What chemical problem does this site pose for an antibody? The target is the HTH lysR-type domain-containing protein from Gemmatimonadota; proteins of this family typically bind DNA and regulate transcription. Its surface here is split by charge. Helical acids (E29, D32, E33, E43) lie on one side, while basic residues (K70, R71, R80, R86, K90) dominate the other, with small polar and glycine-rich stretches between. A binder has to answer both charges at once and still find something to pack against.

Target sequence: MSQLQPRHKLWLTWKGRFLMGPRYLRFLEAVDETGTIRAAGQEVGWSYRTCLNRLREMERVLGEKVLATKRGGVSRGGARLTPAARRLVKLFTSWRSAAIRASDAAFRKLVRR

How does the starting antibody meet it? The heavy chain faces the acids, with R98 and R102 pairing with E33 and R102 also with E29. The light chain faces the bases, with Y32 and Y51 lying against R86 and E92 pairing with R80. Numbering runs sequentially along each chain. All structures here are modelled, and every shift in binding is a computed forecast, not a laboratory measurement.

Starting antibody, heavy then light: VH: QVQLVQSGAEVKKPGSSVKVSCKASGYKFALYQTHWVRQAPGQGLEWMGWIIVGFGILQYNEKFKGRVTITADKSTSTAYMELSSLRSEDTAVYYCARLSGRHAYWGQGTTVTVSS VL: DIQMTQSPSSLSASVGDRVTITCKASQNIDSYVAWYQQKPGKAPKSLISSYGSLQSGVPSRFSGSGSGTDFTLTISSLQPEDFATYFCQQSETNSWTFGQGTKVEIK

Here is the predicted structure of the unmutated complex.
């Protein structure tokens, strides 16, 4: 029983539609880390076409741009998150941390620690 | 943990070239931008260019185009910066760095002195 | 290229003072600005990324604000270890640029 560990799957919806989950969170983080859609896709095992499709669906569900292209470069591959997308990443990250702490505390109570 | 370790100091004559190396560890080197930034004595930071070796993408500061060559070797996770036709005003500390919208990791710097 | 102009070039302040450093971009860069600290003989250290978060180990007395062309780094209560040069940097374009730096001296 001391090695039993809770695990979590968390995602956000917008007006009842799927918006983003953990792999989407990692992808968005990787966009700002690498500066390109292609490199970010590789971090999460997505083809370039998958990246584009999922970005477009996120933007459609949210009603806002998630990605901004870099000025002065070719649009191919160059990217960073919009301020709105960065707010979502921060929200998801903070929410996940708080949810995990609360869940761990509840689990410890339930296993009589 | 992310580390960038640069080659040692160099003393060069005007008109020659210098090639500085930067060995990266602790991350997927081929997927990230490796930047080169220099700093002349008492001066600010001057961006020279960056490379993403996994996709063959390069950007140069136009001031250095024609004199600077940035390359990388995926198999050894090593970036290189070569500056040709050296002049005394090229005397500086040369940094490699992994720079992004979220984090920055810097090499220790390589002092290049150009003197006649 | 986008020029980043910092002011002041240098300043002196006492421990406990609120310090403000400004950075002006020659074009709209939205919020794509980062801030670095550099101590003599050392490589620069990231304080605030263009993502907007304080970097690991950076005290909460450091904060960044602004959007568009005008940006501010604030040190709410200056400490002796904050003696350094501070740089802003834009990443709106693929050709990155740094401000010229602001030297902060502590009495």
């Amino acid at each position: 029983m001391s090695q039993l560990q809770p695990r979590h799957k968390l995602w956000l919806t917008w007006k009842g539609r799927f918006l983003m989950g953990p792999r989407y969170l990692r992808f968005l983080e990787a966009v700002d880390e690498t500066g390109t859609i292609r490199a970010a896709g590789q971090e999460v095992g997505w083809s370039y076409r998958t990246c584009l499709n999922r970005l477009r669906e996120m933007e459609r569900v949210l009603g806002e741009k998630v990605l901004a292209t870099k000025r002065g470069g070719v649009s191919r591959g160059g990217a960073r998150l919009t301020p709105a997308a960065r707010r979502l990443v921060k929200l998801f990250t903070s929410w996940r941390s708080a949810a995990i702490r609360a869940s761990d505390a509840a689990f410890r109570k339930l296993v009589r620690r | 943990q992310v580390q960038l370790v640069q080659s040692g100091a160099e003393v060069k004559k005007p008109g020659s070239s210098v090639k500085v190396s930067c060995k990266a560890s602790g991350y997927k080197f081929a997927l990230y931008q490796t930047h080169w930034v220099r700093q002349a004595p008492g001066q600010g930071l001057e961006w020279m260019g960056w490379i993403i070796v996994g996709f063959g993408i390069l950007q140069y500061n136009e001031k250095f185009k024609g004199r600077v060559t940035i390359t990388a070797d995926k198999s050894t996770s090593t970036a290189y910066m070569e500056l040709s036709s050296l002049r005394s005003e090229d005397t500086a500390v040369y940094y490699c760095a992994r720079l992004s919208g979220r984090h920055a990791y810097w090499g220790q710097g390589t002092t290049v002195t150009v003197s006649s | 290229d986008i020029q980043m102009t910092q002011s002041p070039s240098s300043l002196s302040a006492s421990v406990g003072d609120r310090v403000t450093i400004t950075c002006k971009a020659s074009q709209n860069i939205d919020s794509y600005v980062a801030w670095y600290q550099q101590k003599p003989g050392k490589a620069p250290k990231s304080l605030i990324s263009s993502y907007g978060s304080l970097q690991s180990g950076v005290p909460s007395r450091f904060s960044g604000s602004g959007s568009g062309t005008d940006f501010t780094l604030t040190i709410s209560s200056l400490q002796p270890e904050d003696f350094a040069t501070y740089f802003c940097q834009q990443s709106e374009t693929n050709s990155w640029t740094f401000g010229q730096g602001t030297k902060v001296e502590i009495k």

Is the light Y32F/S50L mutant a gain or a loss for binding, in your view? Seemingly a loss, and a large one by prediction; the parent sequence stands. In the parent, Y32 (CDR-L1) packs on target R80 and R86 and its side chain hydrogen-bonds to the backbone of L81, while the backbone of S50 (CDR-L2) bonds to R86. Phenylalanine keeps the ring but has no hydroxyl, which may cost the L81 bond. The mutant's own interface is not modelled reliably, so the two mutations can't be separated.

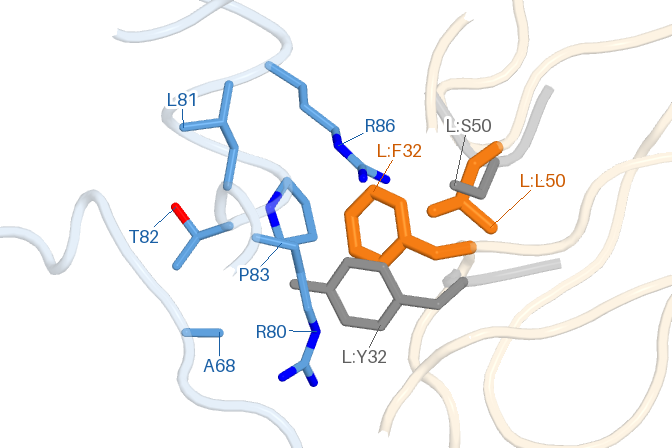
Light Y32F and S50L laid onto the earlier design's pose, old side chains gray and new ones orange, with target A68, R80, L81, T82, P83 and R86 in blue. Each close-up shows one of several predicted models, with close polar atoms joined by dashes; the text follows the consensus of the predictions, so the two can differ.

Rank heavy S100Y/light S91N against the parent sequence: which is predicted to bind more strongly? The parent, by a wide margin, so neither mutation is kept. Heavy S100 (CDR-H3) is a small residue resting on target E33; light S91 (CDR-L3) has no lasting contact. Tyrosine is far bulkier than serine, and crowding beside E33 is a plausible cause, but the model of this mutant is too uncertain to show it.

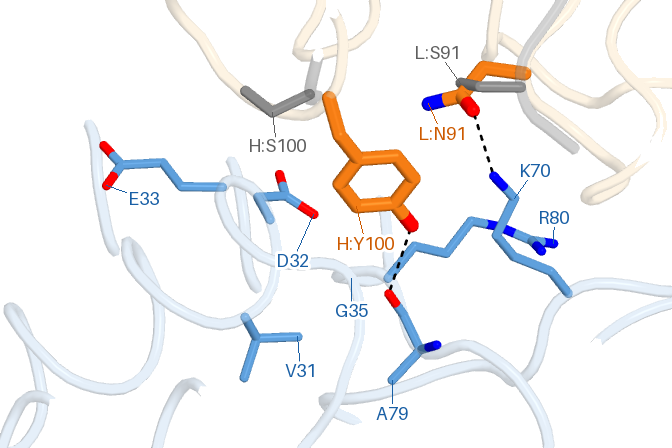
Heavy S100Y and light S91N, with target V31, D32, E33, G35, K70, A79 and R80.

What is the net effect on binding when the parent sequence is altered to give heavy F55Y/light Y51F? A large net loss is predicted, and the parent remains. Heavy F55 (CDR-H2) packs on target R38 and A39. Light Y51 (CDR-L2) packs on R86, V89 and K90, and bonds to K90 through both its backbone and its side chain. One mutation adds a hydroxyl and the other removes one; losing the side-chain bond at K90 may contribute. No dependable pose shows which matters more.

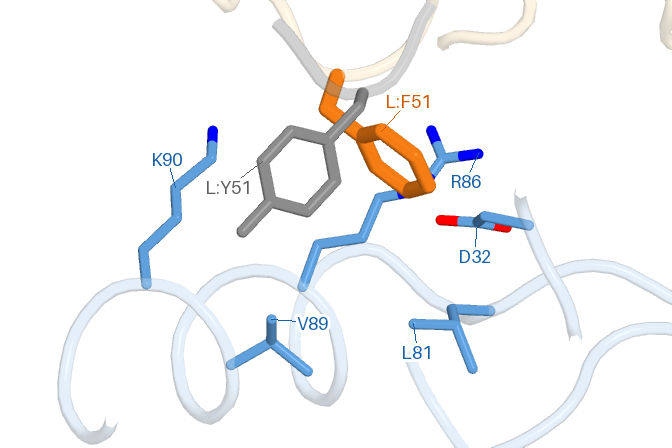
Light Y51F laid onto the earlier design's pose, with target D32, L81, R86, V89 and K90.

Would heavy Y32G/light Y51N be a gain or a loss? Seemingly a loss, again predicted to be large, and the parent carries on unchanged. Heavy Y32 (CDR-H1) packs on target E33 and T34 and hydrogen-bonds to E43; light Y51 covers R86, V89 and K90. Both mutations remove an aromatic ring, and glycine leaves no side chain at all, so lost packing is a reasonable inference. The new contacts can't be read with confidence.

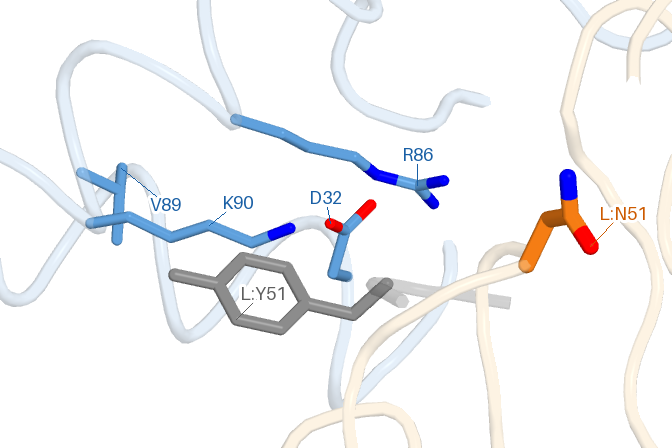
Light Y51N laid onto the earlier design's pose, with target D32, R86, V89 and K90.

Rank heavy I57E/light Y32E against the parent sequence: which comes out stronger? The parent is predicted to bind much more strongly and is retained. Heavy I57 (CDR-H2) only grazes target T36, whereas light Y32 sits on R80 and R86. An acid beside two arginines sounds attractive, yet glutamate gives up the aromatic ring, and its charge evidently doesn't rescue this pair. With no settled pose, the share owed to I57E stays unknown.

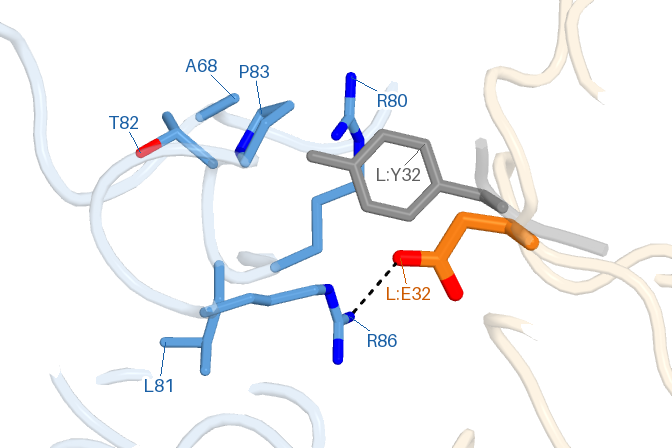
Light Y32E, with target A68, R80, L81, T82, P83 and R86.

What happens to binding, on balance, when the parent becomes heavy L31Y/S100D/G101D? A large net loss is expected, and all three mutations are dropped. Heavy L31 (CDR-H1) packs on target A39, Q42 and E43. In CDR-H3, S100 rests on E33, and the backbone of G101 bonds to the backbone of D32. Two new acids facing acidic residues probably repel them, though L31Y may also hurt, and the mutant's interface isn't resolved.

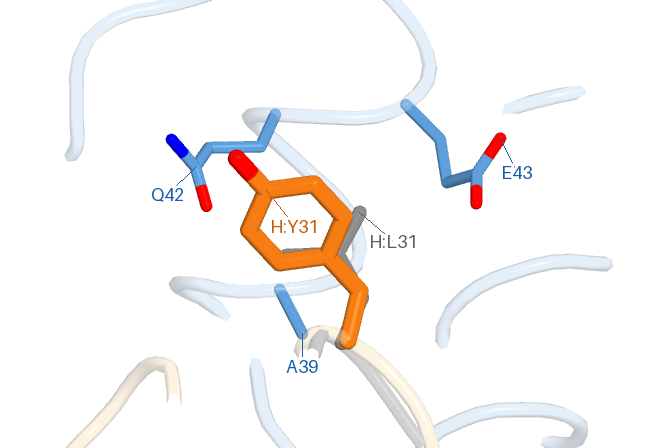
Heavy L31Y laid onto the earlier design's pose, with target A39, Q42 and E43.

Is heavy A30E/light T93S a gain or a loss, in your view? Seemingly a gain, a plain one by prediction, so both mutations are carried forward into a new parent sequence. Heavy position 30 (CDR-H1) has no lasting target contact before or after. At light position 93 (CDR-L3), threonine grazes K70, while serine lightly touches K70, R71 and R80. That is a slim difference, and the contacts don't really explain the improvement or say which mutation earns it.

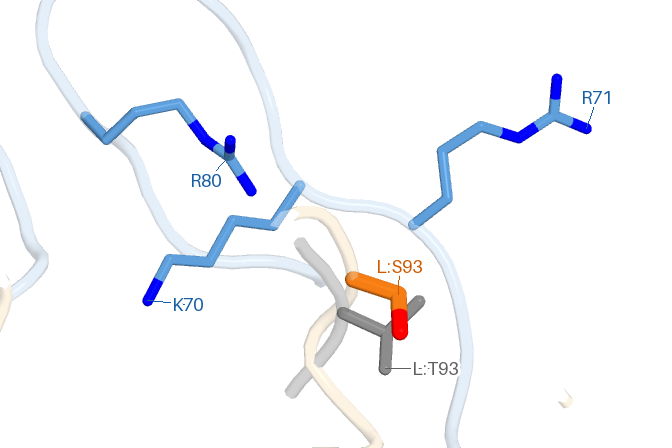
Light T93S, with target K70, R71 and R80.

Rank light Y51I/N94T against this new parent: which binds more strongly? The parent, by a large predicted margin, and it stays. I51 makes no lasting contact where Y51 had packed on target R86, V89 and K90 and bonded to K90 through its backbone. T94 (CDR-L3) keeps its backbone bond to R71 and its packing on K70, loses G77, and gains a side-chain bond to the backbone of G72. Light D30 also pairs with R80, while heavy R98 and H103 let go of E33. The emptied contact at position 51 is the likeliest weakness, but that is an inference.

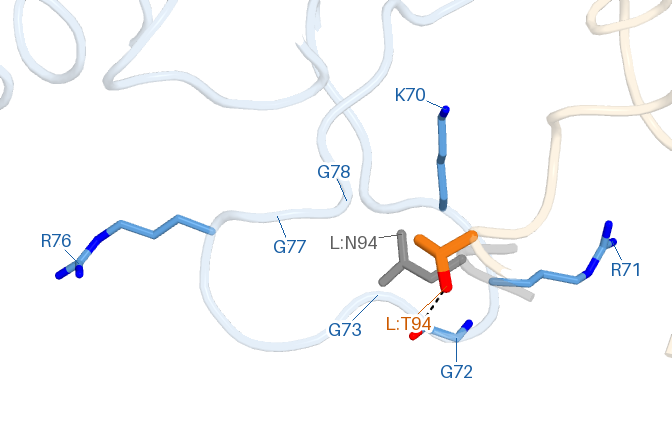
Light N94T, with target K70, R71, G72, G73, R76, G77 and G78.

What is the net effect of altering the parent to give light Y32W/Y51S? A large net loss in predicted binding, so the parent is unchanged. The modelled antibody shifts on the target. W32 now packs on T69, K70, G78, A79 and R80, leaving R86 and the L81 bond behind, and S51 touches nothing steadily. Heavy R98 loses its salt bridge with E33, and heavy Y32 its bond to E43. Tryptophan is aromatic but larger, so it may not fit where tyrosine did; the small S51 may matter just as much.

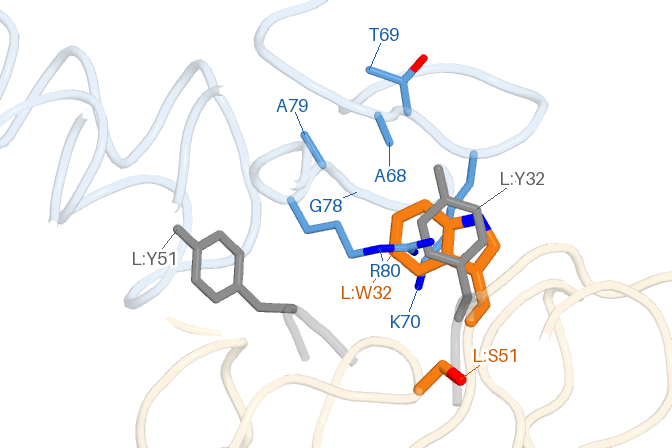
Light Y32W and Y51S, the old binder laid onto the new pose, with target A68, T69, K70, G78, A79 and R80.

Would light Y51H/S93T/N94D be a gain or a loss? Seemingly a loss, predicted to be large, and the parent keeps its place. S93T undoes an earlier mutation, Y51H replaces the residue lying on target R86, V89 and K90, and N94D changes one that packs on K70 and G77 and bonds through its backbone to the backbone of R71. Aspartate's charge should suit nearby K70 and R71, yet the trio fails. The model is too unsure to say where.

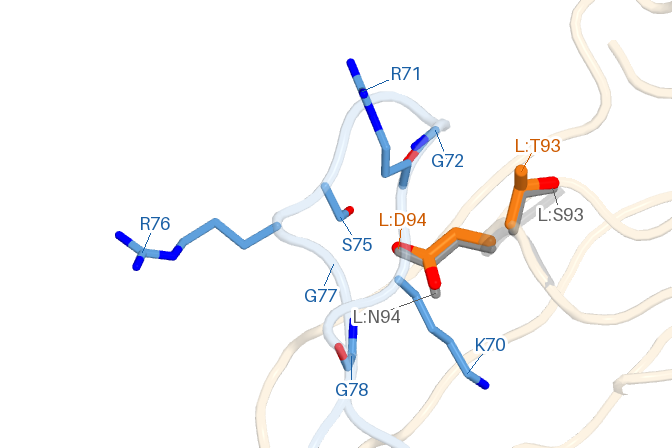
Light N94D and S93T laid onto the earlier design's pose, with target K70, R71, G72, S75, R76, G77 and G78.

Rank heavy Q33E/light Y32Q against the parent sequence: which is stronger? The parent, by a wide predicted margin, so it continues. Heavy Q33 (CDR-H1) brushes target T34, G35 and K70; light Y32 holds R80, R86 and the backbone of L81. Glutamine can still hydrogen-bond but has no ring, so aromatic packing on the arginines is probably missed. No firm pose is available to apportion the damage.

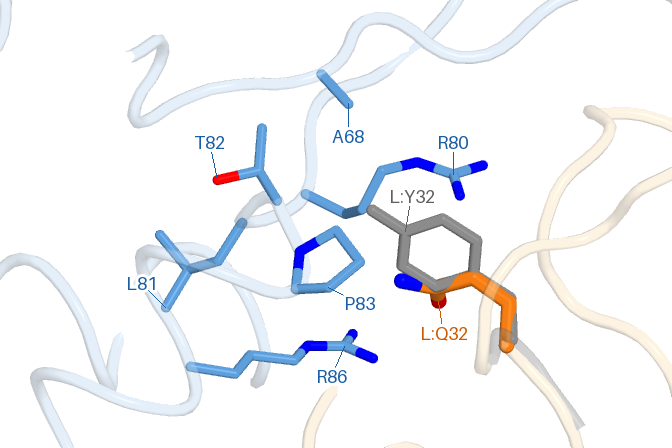
Light Y32Q laid onto the earlier design's pose, with target A68, R80, L81, T82, P83 and R86.

What does changing the parent to heavy L31Y/R102Y do overall? It brings a large net loss by prediction, and neither mutation is kept. Heavy R102 (CDR-H3) packs on target E29, D32 and E33 and forms a salt bridge with E29. Tyrosine cannot supply that positive charge, a likely handicap on so acidic a surface. L31Y, at the residue packed on A39, Q42 and E43, may add to it; the mutant's contacts are not reliably modelled.

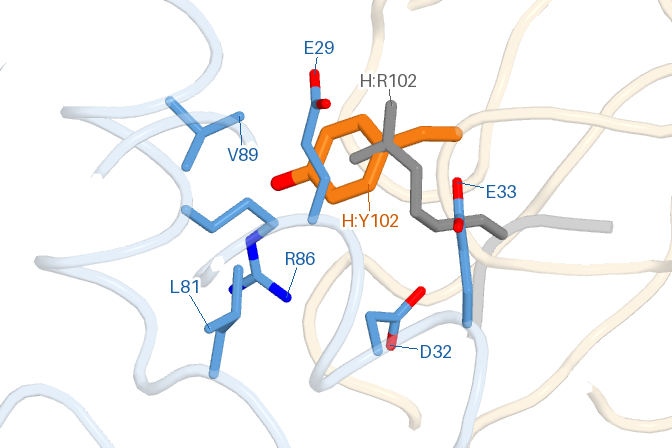
Heavy R102Y, with target E29, D32, E33, L81, R86 and V89.

Is light Y32R/E92F/N94T a gain or a loss, in your view? Seemingly a loss, and a large one on the computed ranking; the parent holds. Y32R sets a positive charge among target R80 and R86, and E92F (CDR-L3) removes a negative one next to R80, which E92 also meets through a backbone bond. Both changes run against the local charge, a fair suspicion for the cause. N94T joins them, and no trustworthy pose separates the three.

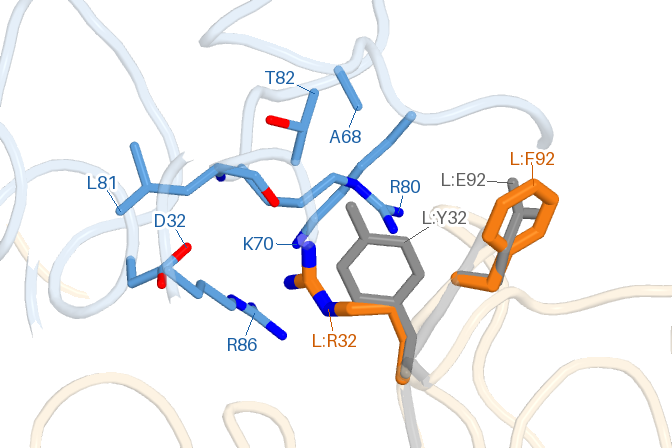
Light Y32R and E92F laid onto the earlier design's pose, with target D32, A68, K70, R80, L81, T82 and R86.

Rank heavy F55V/light Y51H/light N94D against the parent: which is predicted to win? The parent, comfortably, and it goes forward as before. Heavy F55 packs on target R38, A39 and Q42, and valine offers a smaller surface with no ring. Light Y51 and N94 again give up their places at R86, V89 and K90 and at K70, R71 and G77. Reduced packing is a sensible guess, but the uncertain model can't assign blame.

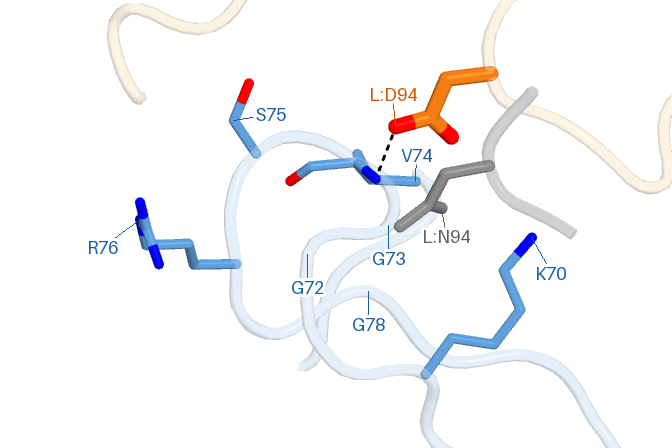
Light N94D, with target K70, G72, G73, V74, S75, R76 and G78.

What is the net effect on binding of heavy I52L/light Y32Q? A large net loss is forecast, so the parent survives intact. Heavy I52 (CDR-H2) merely skims target T34 and T36, and leucine is a close relative in size and greasiness. Y32Q is the more drastic change, since it strips the ring from R80 and R86, and is the likelier culprit. That remains an inference, because the mutant has no clear pose.

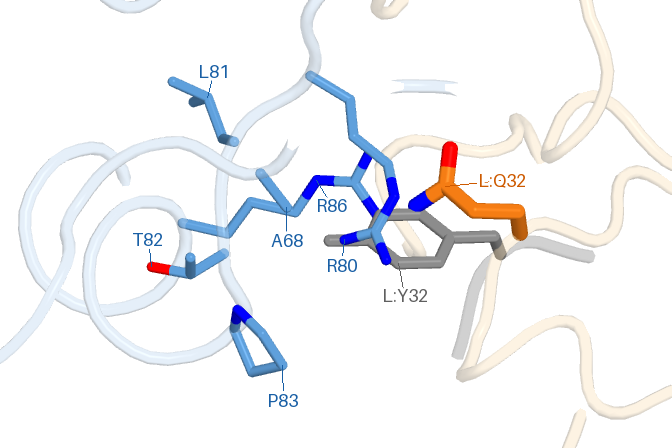
Light Y32Q, with target A68, R80, L81, T82, P83 and R86.

Would heavy V53A/L58I/G101N be a gain or a loss? Seemingly a gain, a plain one by prediction, and all three mutations are kept. Heavy position 53 (CDR-H2) has no steady contact either way, and I58 just reaches target V74. N101 (CDR-H3) preserves the backbone-to-backbone bond with D32 and now packs on it too. Elsewhere, heavy Q33 bonds to the backbone of T34, heavy R102 pairs with D32 and light D30 with R80, while heavy R98 and H103 release E33. The added contacts near D32 may help, but no single mutation can claim the credit.

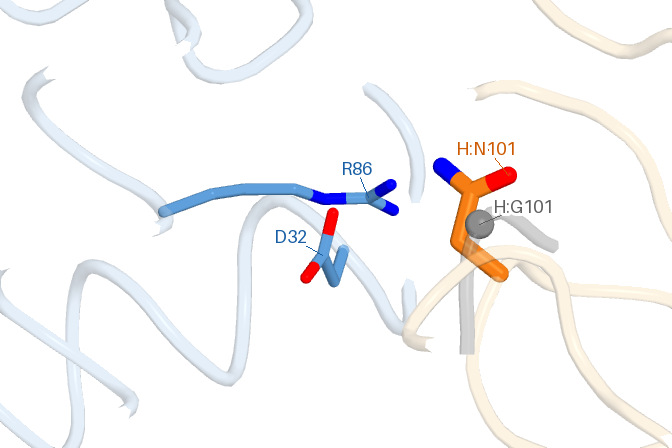
Heavy G101N, with target D32 and R86.

Which design is best overall? This last mutant, carrying heavy A30E, V53A, L58I and G101N and light T93S. It is predicted to bind far better than the starting antibody, with a confidently modelled interface.

Best design, heavy then light: VH: QVQLVQSGAEVKKPGSSVKVSCKASGYKFELYQTHWVRQAPGQGLEWMGWIIAGFGIIQYNEKFKGRVTITADKSTSTAYMELSSLRSEDTAVYYCARLSNRHAYWGQGTTVTVSS VL: DIQMTQSPSSLSASVGDRVTITCKASQNIDSYVAWYQQKPGKAPKSLISSYGSLQSGVPSRFSGSGSGTDFTLTISSLQPEDFATYFCQQSESNSWTFGQGTKVEIK

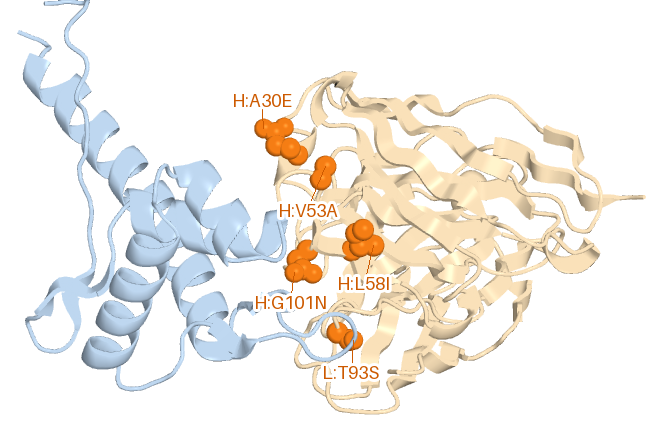
The whole final complex, target pale blue and binder pale orange, with the side chains that differ from the start as orange spheres.

So what does this target want from a binder? On its basic side, the predictions favor tyrosine at light 32 and 51. At 32, phenylalanine, tryptophan, glutamine, glutamate and arginine all fare far worse; at 51, so do phenylalanine, asparagine, isoleucine, serine and histidine. Each came with another mutation, so the case is consistent rather than proven. Acids suit R80: light E92 and D30 both pair with it in the final model. Light N94 is best left alone, since threonine and aspartate appear only in losing combinations.

On the acidic side, the predictions favor a positive charge at heavy 102, a small or modest polar residue at 100 and 101, and no added acids there. Asparagine at 101 is accepted within a winning set, whereas aspartate appears in a losing one. Heavy Y32, bonded to E43, and the greasy L31 and F55 also look worth keeping, though their replacements were never tested alone.

What should a designer avoid? Stripping aromatic rings from the basic face, matching like charges, and putting bulk where a small residue sits against E33. The predicted gains came instead from modest sets of changes that left the main anchors in place.